# Editing a helical minibinder against POP5

The target is POP5 from Neopterygii, a protein subunit of the RNA-processing ribonucleases P and MRP. The binding site spans several helices, a set of strands and nearby loops. All structures and outcomes here are computed, not measured in an assay.

Target sequence: MVRFKSRYLLCEVCVSNPSDLRLLDERAVFFAVKAAVSRAHGDYGTALIGMCFSVKYLNAHTGVVFLRCRKSHYRMLWSALPFISSLESRGQRVPCFFNCLHVGGTIRTCQKFLIRYNTQQLHRLLPRCRSDSELVGYVGFHRAKLHCCRFVVQ

Starting binder, 87 residues with two helices: NIIIIILLKTFIKRFKKTFKQNLKIYIKILKKILKKNKKNKKINKIIKKLFKKFLKQVKKFMKKRLKQFIKIFIKKFKNEIKEIIEP

Modelled complex:
């Protein structure tokens, strides 16, 4: 039996109001992505993503999500993400977008990328902070993303 | 704010890369269709004309999406700063 090779899209779900992240759940993300694939690529894309697409991880505190699909389909999935403009959860529609940060072959490589990405962003932004308020904000934001990485590794 | 501008530029670069991938997929599909019909020049002219119109519509759509996402991005950053500064 041949095992299918998978790809993981490391995405950040960006919303205007951070409290709206509480409305994120795996079901809402799953259907939003499937609708986007249908809109971008039609029934052909929907069929290809089919049973192999899944939401492998979602942190509603940070908006970090891992989308799993077959290796052969990841570009189709990746290219459809701009077609997402909102999520529907608990009867509410939340304006958002998906920012795909990385495509990896394993969850571990996506976690390593996220740690490296957040560390690099912190190094880029700290020298440019003009106030303690900006510094606290960026340190807190990046700490939350790094905390997410530790839990996913388990 | 300089920090917002830096983060926004990074996002725009990623969005443009994603859009380029979208175009590559559509162009690949067109090439397959033209190869299947390469002996019928009339049909291929019609297909190319329709495809150019489709790509123009996709580009217009992606411009609107980028503007929408930039608005969300800017508001997200302002709201995150507000929550940290105001107890």
């Amino acid at each position: 039996m041949v095992r299918f090779k998978s790809r993981y899209l490391l995405c950040e779900v960006c919303v205007s109001n951070p409290s709206d992240l509480r409305l994120l759940d795996e079901r809402a993300v799953f259907f939003a992505v499937k609708a986007a694939v249908s809109r971008a690529h039609g029934d052909y894309g929907t069929a290809l993503i089919g049973m192999c697409f899944s939401v492998k991880y979602l942190n509603a505190h940070t908006g970090v999500v891992f989308l799993r699909c077959r290796k052969s389909h990841y570009r189709m999935l990746w290219s459809a993400l701009p077609f997402i403009s909102s999520l529907e959860s608990r009867g509410q529609r939340v304006p958002c977008f998906f920012n795909c940060l990385h495509v990896g072959g394993t969850i571990r490589t996506c976690q390593k990328f996220l740690i490296r990405y957040n560390t690099q962003q912190l190094h880029r932004l700290l020298p440019r902070c003009r106030s303690d308020s900006e510094l606290v904000g960026y340190v807190g934001f990046h700490r939350a993303k790094l905390h997410c990485c530790r839990f996913v590794v388990q | 704010n300089i920090i917002i501008i830096i983060l926004l530029k990074t996002f725009i670069k990623r969005f443009k890369k994603t859009f380029k991938q979208n175009l590559k997929i559509y162009i690949k599909i067109l090439k397959k269709i033209l190869k299947k019909n390469k002996k019928n020049k009339k049909i291929n002219k019609i297909i190319k004309k329709l495809f150019k119109k489709f790509l123009k519509q996709v580009k217009k759509f992606m411009k609107k999406r980028l503007k929408q996402f930039i608005k969300i991005f800017i508001k997200k950053f302002k709201n995150e700063i507000k929550e940290i500064i105001e107890p």

Each mutant is compared with the baseline, the best design so far. Edits always name binder residues.

## Thr10Gln and Ile84Phe

Q: What do Thr10Gln and Ile84Phe do?

A: They are expected to enhance affinity greatly and are carried into the baseline. In helix 1, threonine only grazes target Arg124, whereas the longer glutamine hydrogen-bonds to target Gln121. In the terminal loop, phenylalanine trades target Val136 for Gly140 and Phe141 while staying against Gly137. Glycines leave room for a flat ring, so either edit could contribute.

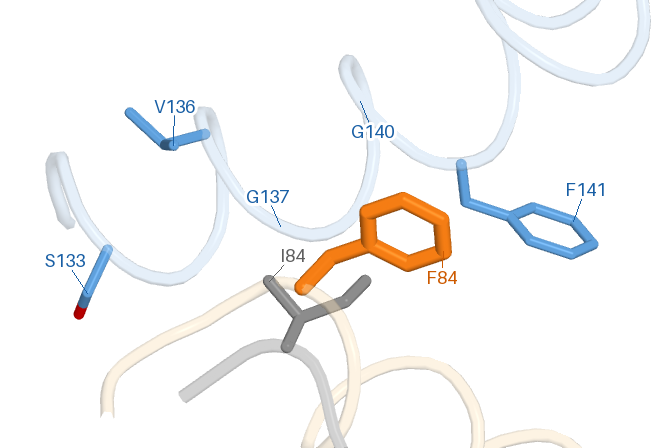
Ile84Phe beside target Gly137, Gly140 and Phe141, with the old side chain gray, the new one orange and the target blue. Throughout, dashed lines are the polar contacts of just the one model drawn; the text counts only contacts that most of the models share.

## Gln10Glu and Lys76Gln

Q: How do Gln10Glu and Lys76Gln compare?

A: This mutant is expected to reduce affinity. Glu10 keeps the hydrogen bond and adds a salt bridge to target Arg124, but position 76 in helix 2 loses its bridge to target Glu12. The lost charge pair may matter more than the new one.

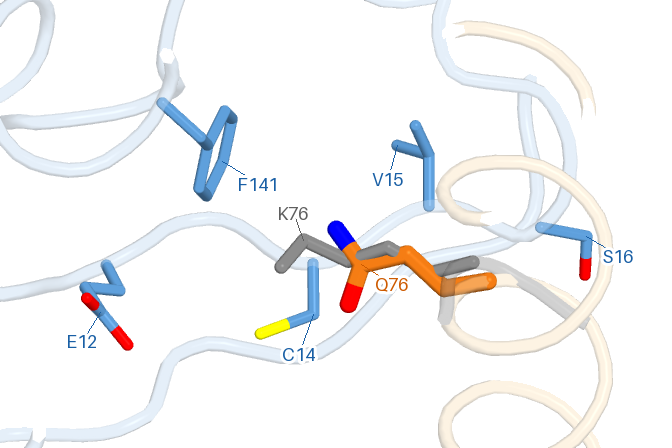
Lys76Gln near target Glu12, Cys14 and Val15.

## Arg65Glu and Phe84Thr

Q: What follows from Arg65Glu with Phe84Thr?

A: The pair is expected to hurt badly, and no reliable pose emerges. Arg65 in helix 2 lies near target Arg39, so an acid might seem suitable. However, glutamate cannot replace arginine's hydrogen bonds to the backbone of target Pro82 and Phe83. Threonine also removes the ring at 84, so the cause is unresolved.

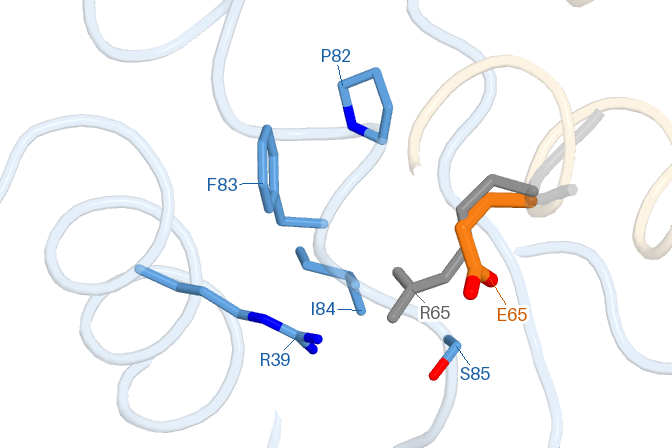
Arg65Glu laid onto the earlier pose, near target Arg39, Pro82 and Phe83.

## Phe61Val and Ile72Leu

Q: How do Phe61Val and Ile72Leu fare in helix 2?

A: They are expected to reduce affinity sharply, leaving the binder's placement uncertain. In the baseline, Phe61 rests against target Arg39 and Phe83, and Ile72 nestles among target Val15, Pro95, Cys96 and Phe97. Valine may be too short, or leucine's branching may fit poorly.

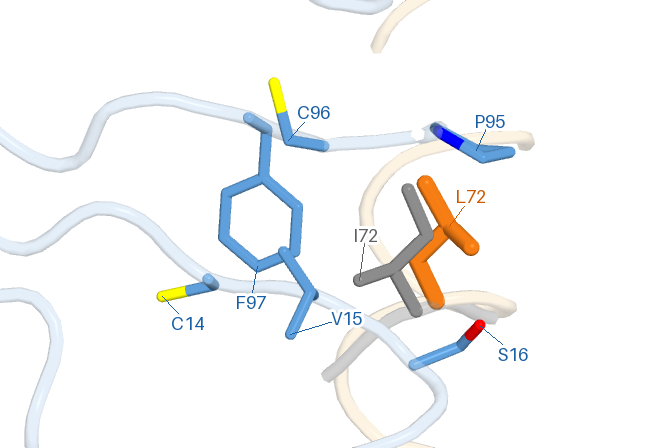
Ile72Leu among target Val15, Pro95, Cys96 and Phe97.

## Leu7Trp and Tyr26Gln

Q: And Leu7Trp with Tyr26Gln, in helix 1?

A: These are expected to hurt greatly. Trp7 gives up leucine's packing against target Leu125 and Tyr138 and hydrogen-bonds to target Gln121, which loses its bond to binder Gln10. Gln26 keeps the bond to the target's Ala40 backbone and adds one to His41. The new polar contacts apparently do not repay the disturbance.

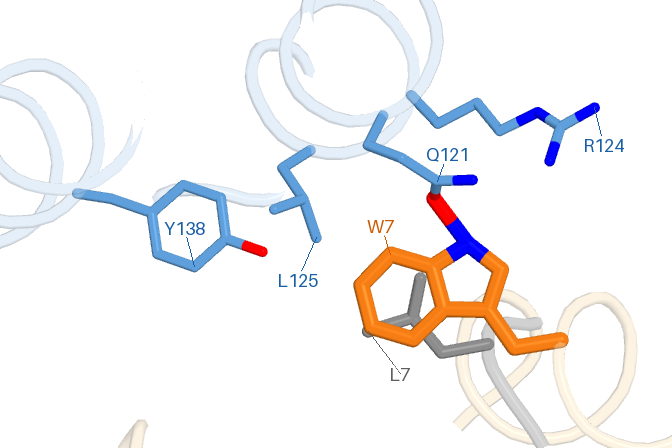
Leu7Trp near target Gln121, Leu125 and Tyr138.

## Tyr26Val and Lys76Glu

Q: What happens with Tyr26Val and Lys76Glu?

A: The mutant is expected to reduce affinity severely, and its pose cannot be trusted. Valine's side chain cannot make tyrosine's hydrogen bond to target Ala40, and Glu76 would put a like charge beside target Glu12. Either could be responsible.

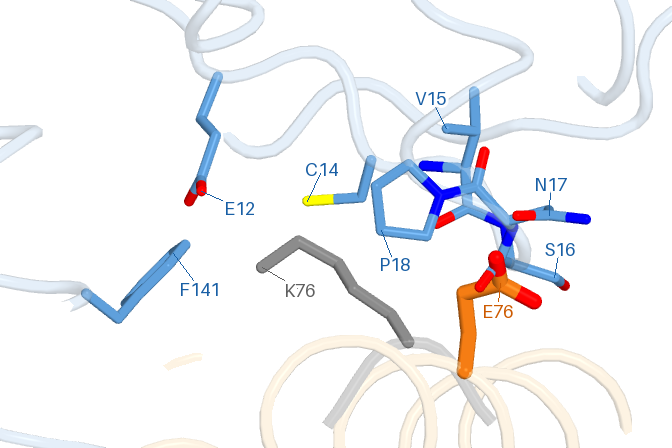
Lys76Glu laid onto the earlier pose, near target Glu12 and Cys14.

## Gln10Val and Gln21Tyr

Q: What comes of Gln10Val and Gln21Tyr?

A: Together they are expected to hurt a great deal. Valine forfeits the hydrogen bond to target Gln121. Further along helix 1, Tyr21 stays against target Arg75 but exchanges Ser79 for Trp78, which loses its hydrogen bond to binder Thr18. The ring may be crowding that neighbor.

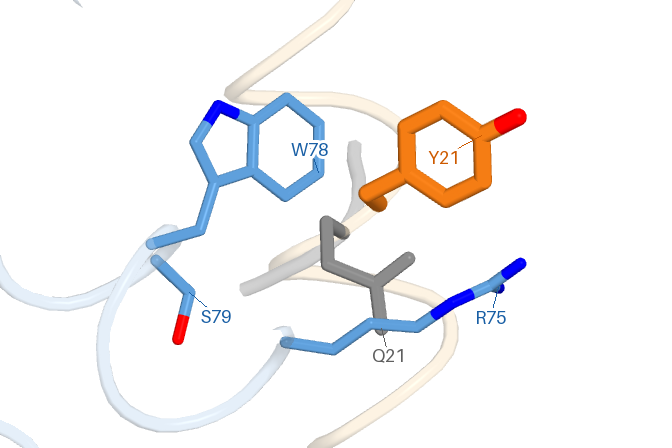
Gln21Tyr near target Arg75, Trp78 and Ser79.

## Asn22Leu and Glu86Lys

Q: What is the effect of Asn22Leu and Glu86Lys?

A: They are expected to help, and both join the baseline. Asn22 in helix 1 only brushes the target, while leucine settles against target Ser79 and Phe83, a sensible match for an aromatic surface. Loop position 86 makes no lasting contact either way. Leucine is the likelier contributor, though neither edit is tested alone.

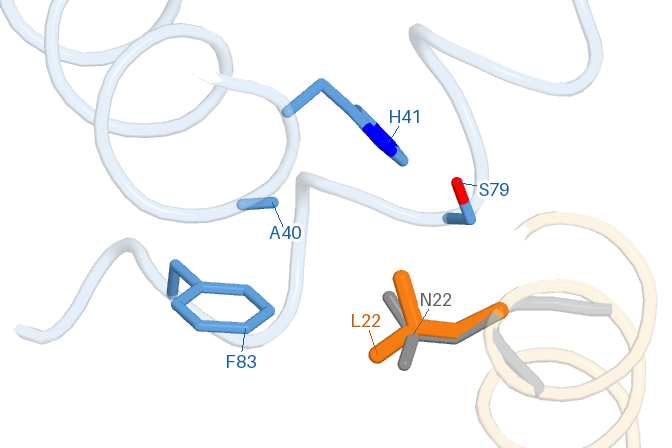
Asn22Leu beside target Ser79 and Phe83.

## Ile85Leu and Pro87Leu

Q: What about Ile85Leu and Pro87Leu, in the terminal loop?

A: Predicted affinity is about the same, so the baseline stays. Leu85 picks up a contact with target Ser133, while position 87 remains free. A touch at the interface's edge seems to add little.

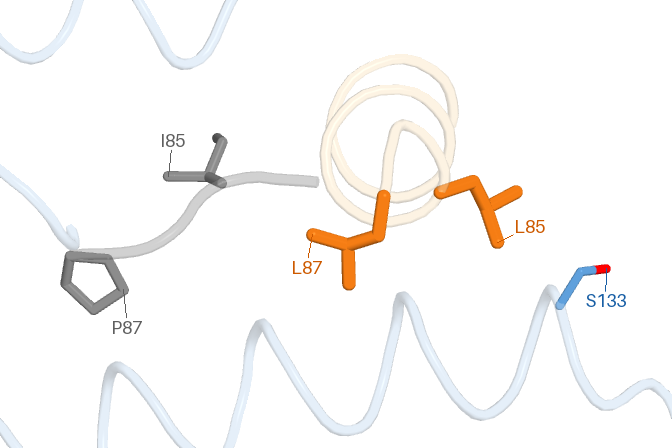
Ile85Leu and Pro87Leu with target Ser133, the old binder laid onto the new pose.

## Glu83Asp and Ile85Leu

Q: How does Glu83Asp fare alongside Ile85Leu?

A: The pair is expected to neither help nor hurt. Both acids at the end of helix 2 merely skim target Pro18, and this time Leu85 finds no stable partner. These conservative swaps have little to disturb.

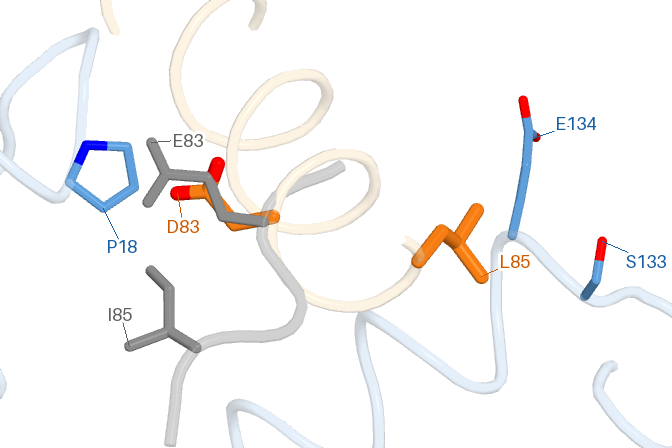
Glu83Asp and Ile85Leu with target Pro18 and Ser133, the old binder laid onto the new pose.

## Leu22Ala and Lys76Asn

Q: Where do Leu22Ala and Lys76Asn lead?

A: They are expected to reduce affinity. Alanine loses target Phe83 and hardly reaches Ser79. Asn76 gains backbone hydrogen bonds with target Val15 and Ser16 and no longer sets a positive charge near target Lys145, but the Glu12 salt bridge disappears. The lost packing, the lost bridge or both probably outweigh the gains.

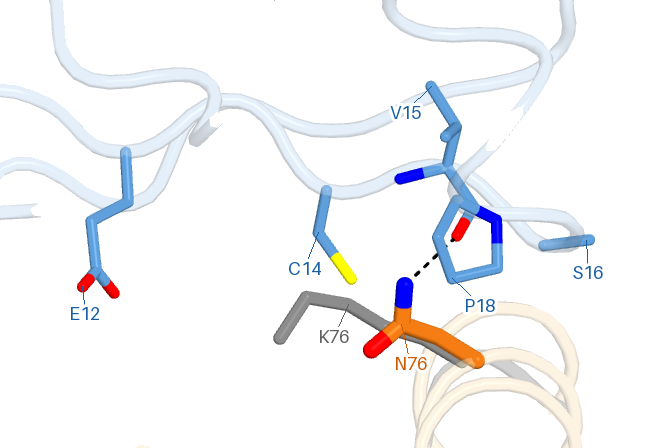
Lys76Asn near target Glu12, Val15 and Ser16.

## Arg14Leu and Phe69Trp

Q: What do Arg14Leu and Phe69Trp bring?

A: This combination is expected to hurt. In helix 1, leucine only grazes target Leu101, where the longer arginine packs. In helix 2, Trp69 keeps target Pro82 and Phe97 but loses Ser85, and nearby binder Arg65 shifts a backbone hydrogen bond from target Phe83 to Ile84. Shorter reach or added bulk could explain the result.

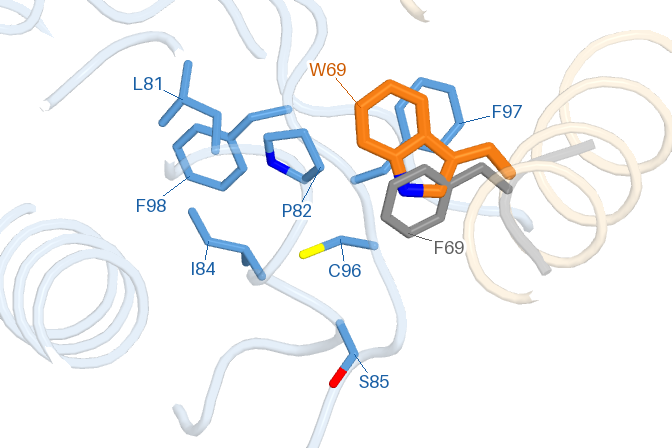
Phe69Trp near target Pro82, Ser85 and Phe97.

## Phe11Met and Phe61Leu

Q: How does the binder respond to Phe11Met and Phe61Leu?

A: Affinity is expected to hold roughly level, and neither edit is kept. Met11 in helix 1 retains target Phe97 but loses Asn99, while Leu61 retains target Phe83 but loses Arg39. Covering these target rings with a sizeable hydrophobic side chain may be enough.

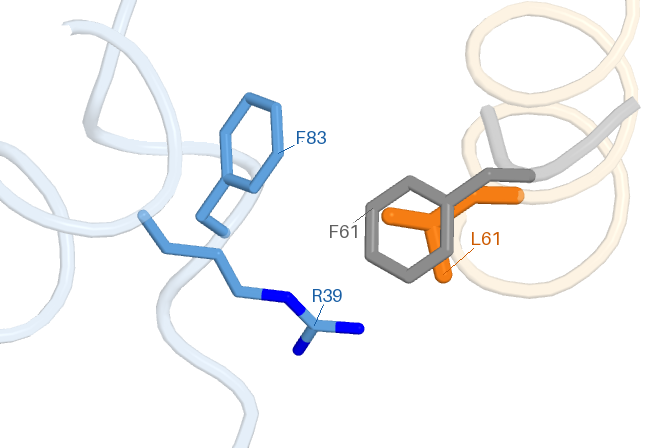
Phe61Leu beside target Arg39 and Phe83.

## Gln21Leu and Glu80Gln

Q: What results from Gln21Leu and Glu80Gln?

A: No real change in affinity is predicted. Leu21 keeps target Arg75 and Trp78 and adds Ser79. In helix 2, Gln80 lies against target Phe141 just as glutamate does, suggesting that this contact needs no charge.

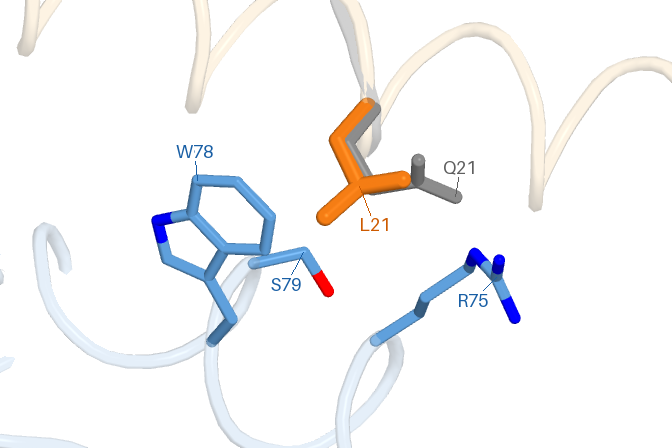
Gln21Leu near target Arg75, Trp78 and Ser79.

## Leu7Ala and Arg65Glu

Q: What happens when Leu7Ala accompanies Arg65Glu?

A: They are expected to reduce affinity drastically, with no dependable pose. Alanine is probably too short to reach target Tyr138, and glutamate again removes arginine's hydrogen-bond donors. A similar outcome with a different partner edit points toward Arg65Glu, without isolating it.

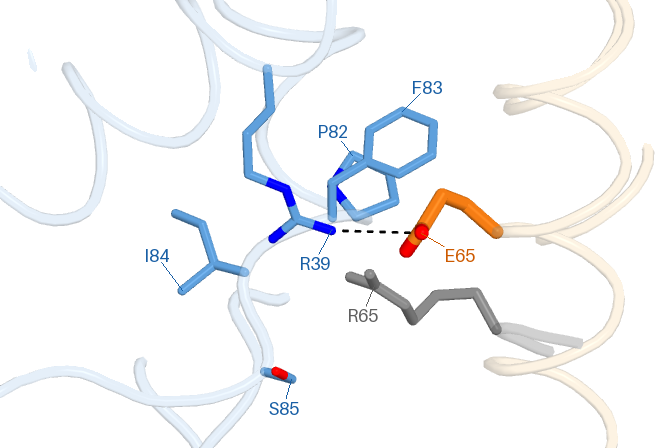
Arg65Glu near target Arg39, Pro82 and Phe83.

## Asn1Gln and Phe73Tyr

Q: What do Asn1Gln and Phe73Tyr change?

A: Predicted affinity barely moves, and the baseline stands. The binder's first residue loses a faint contact with target Glu134. Tyr73 in helix 2 stays against target Phe97 and also reaches Cys14, so the hydroxyl seems to be accommodated without benefit.

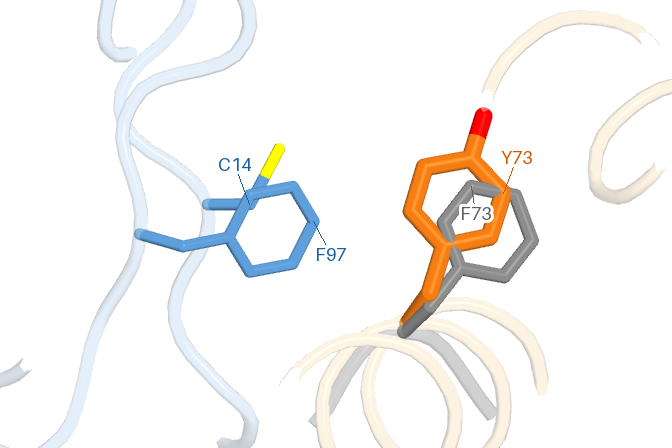
Phe73Tyr beside target Cys14 and Phe97.

## The resulting design

The best design carries Thr10Gln, Asn22Leu, Ile84Phe and Glu86Lys. Its interface is modelled confidently, and it is expected to enhance affinity greatly over the start.

Its sequence: NIIIIILLKQFIKRFKKTFKQLLKIYIKILKKILKKNKKNKKINKIIKKLFKKFLKQVKKFMKKRLKQFIKIFIKKFKNEIKEFIKP

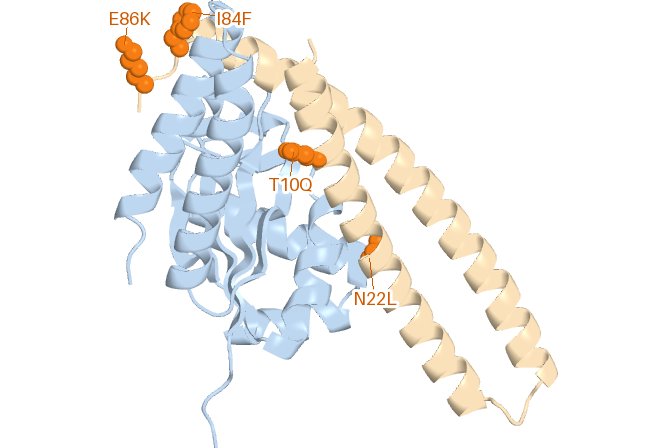
The final complex, with the target pale blue, the binder pale orange and the changed side chains as orange spheres.

## What POP5 wants from a binder

The predictions favor a hydrophobic center. Binder Phe15, Leu22, Phe61, Met62 and Phe69 cover target Pro82 and Phe83, while binder Phe11, Phe69, Ile72 and Phe73 surround target Phe97. Toward the edge, they favor leucine at 7 against target Tyr138 and phenylalanine at 84 over target Gly137.

The favored polar residues are binder Gln10 for target Gln121, Thr18 for Trp78, Tyr26 for the Ala40 backbone, Arg65 for the Pro82 and Phe83 backbone, and Lys76 for Glu12. Met11, Leu21, Leu61, Tyr73 and Gln80 appear tolerated in the binder, as do the swaps tried at 1, 83, 85 and 87.

Because edits come in pairs, the cautions are inferences. The predictions argue against an acid at 65, removing the positive charge at 76, small side chains at 7, 22, 26, 61 or 84, and larger rings at 7, 21 or 69. Val10, Leu14 and Leu72 are also suspect. Extra hydrogen bonds seem a poor trade when they cost established packing or the salt bridge to target Glu12.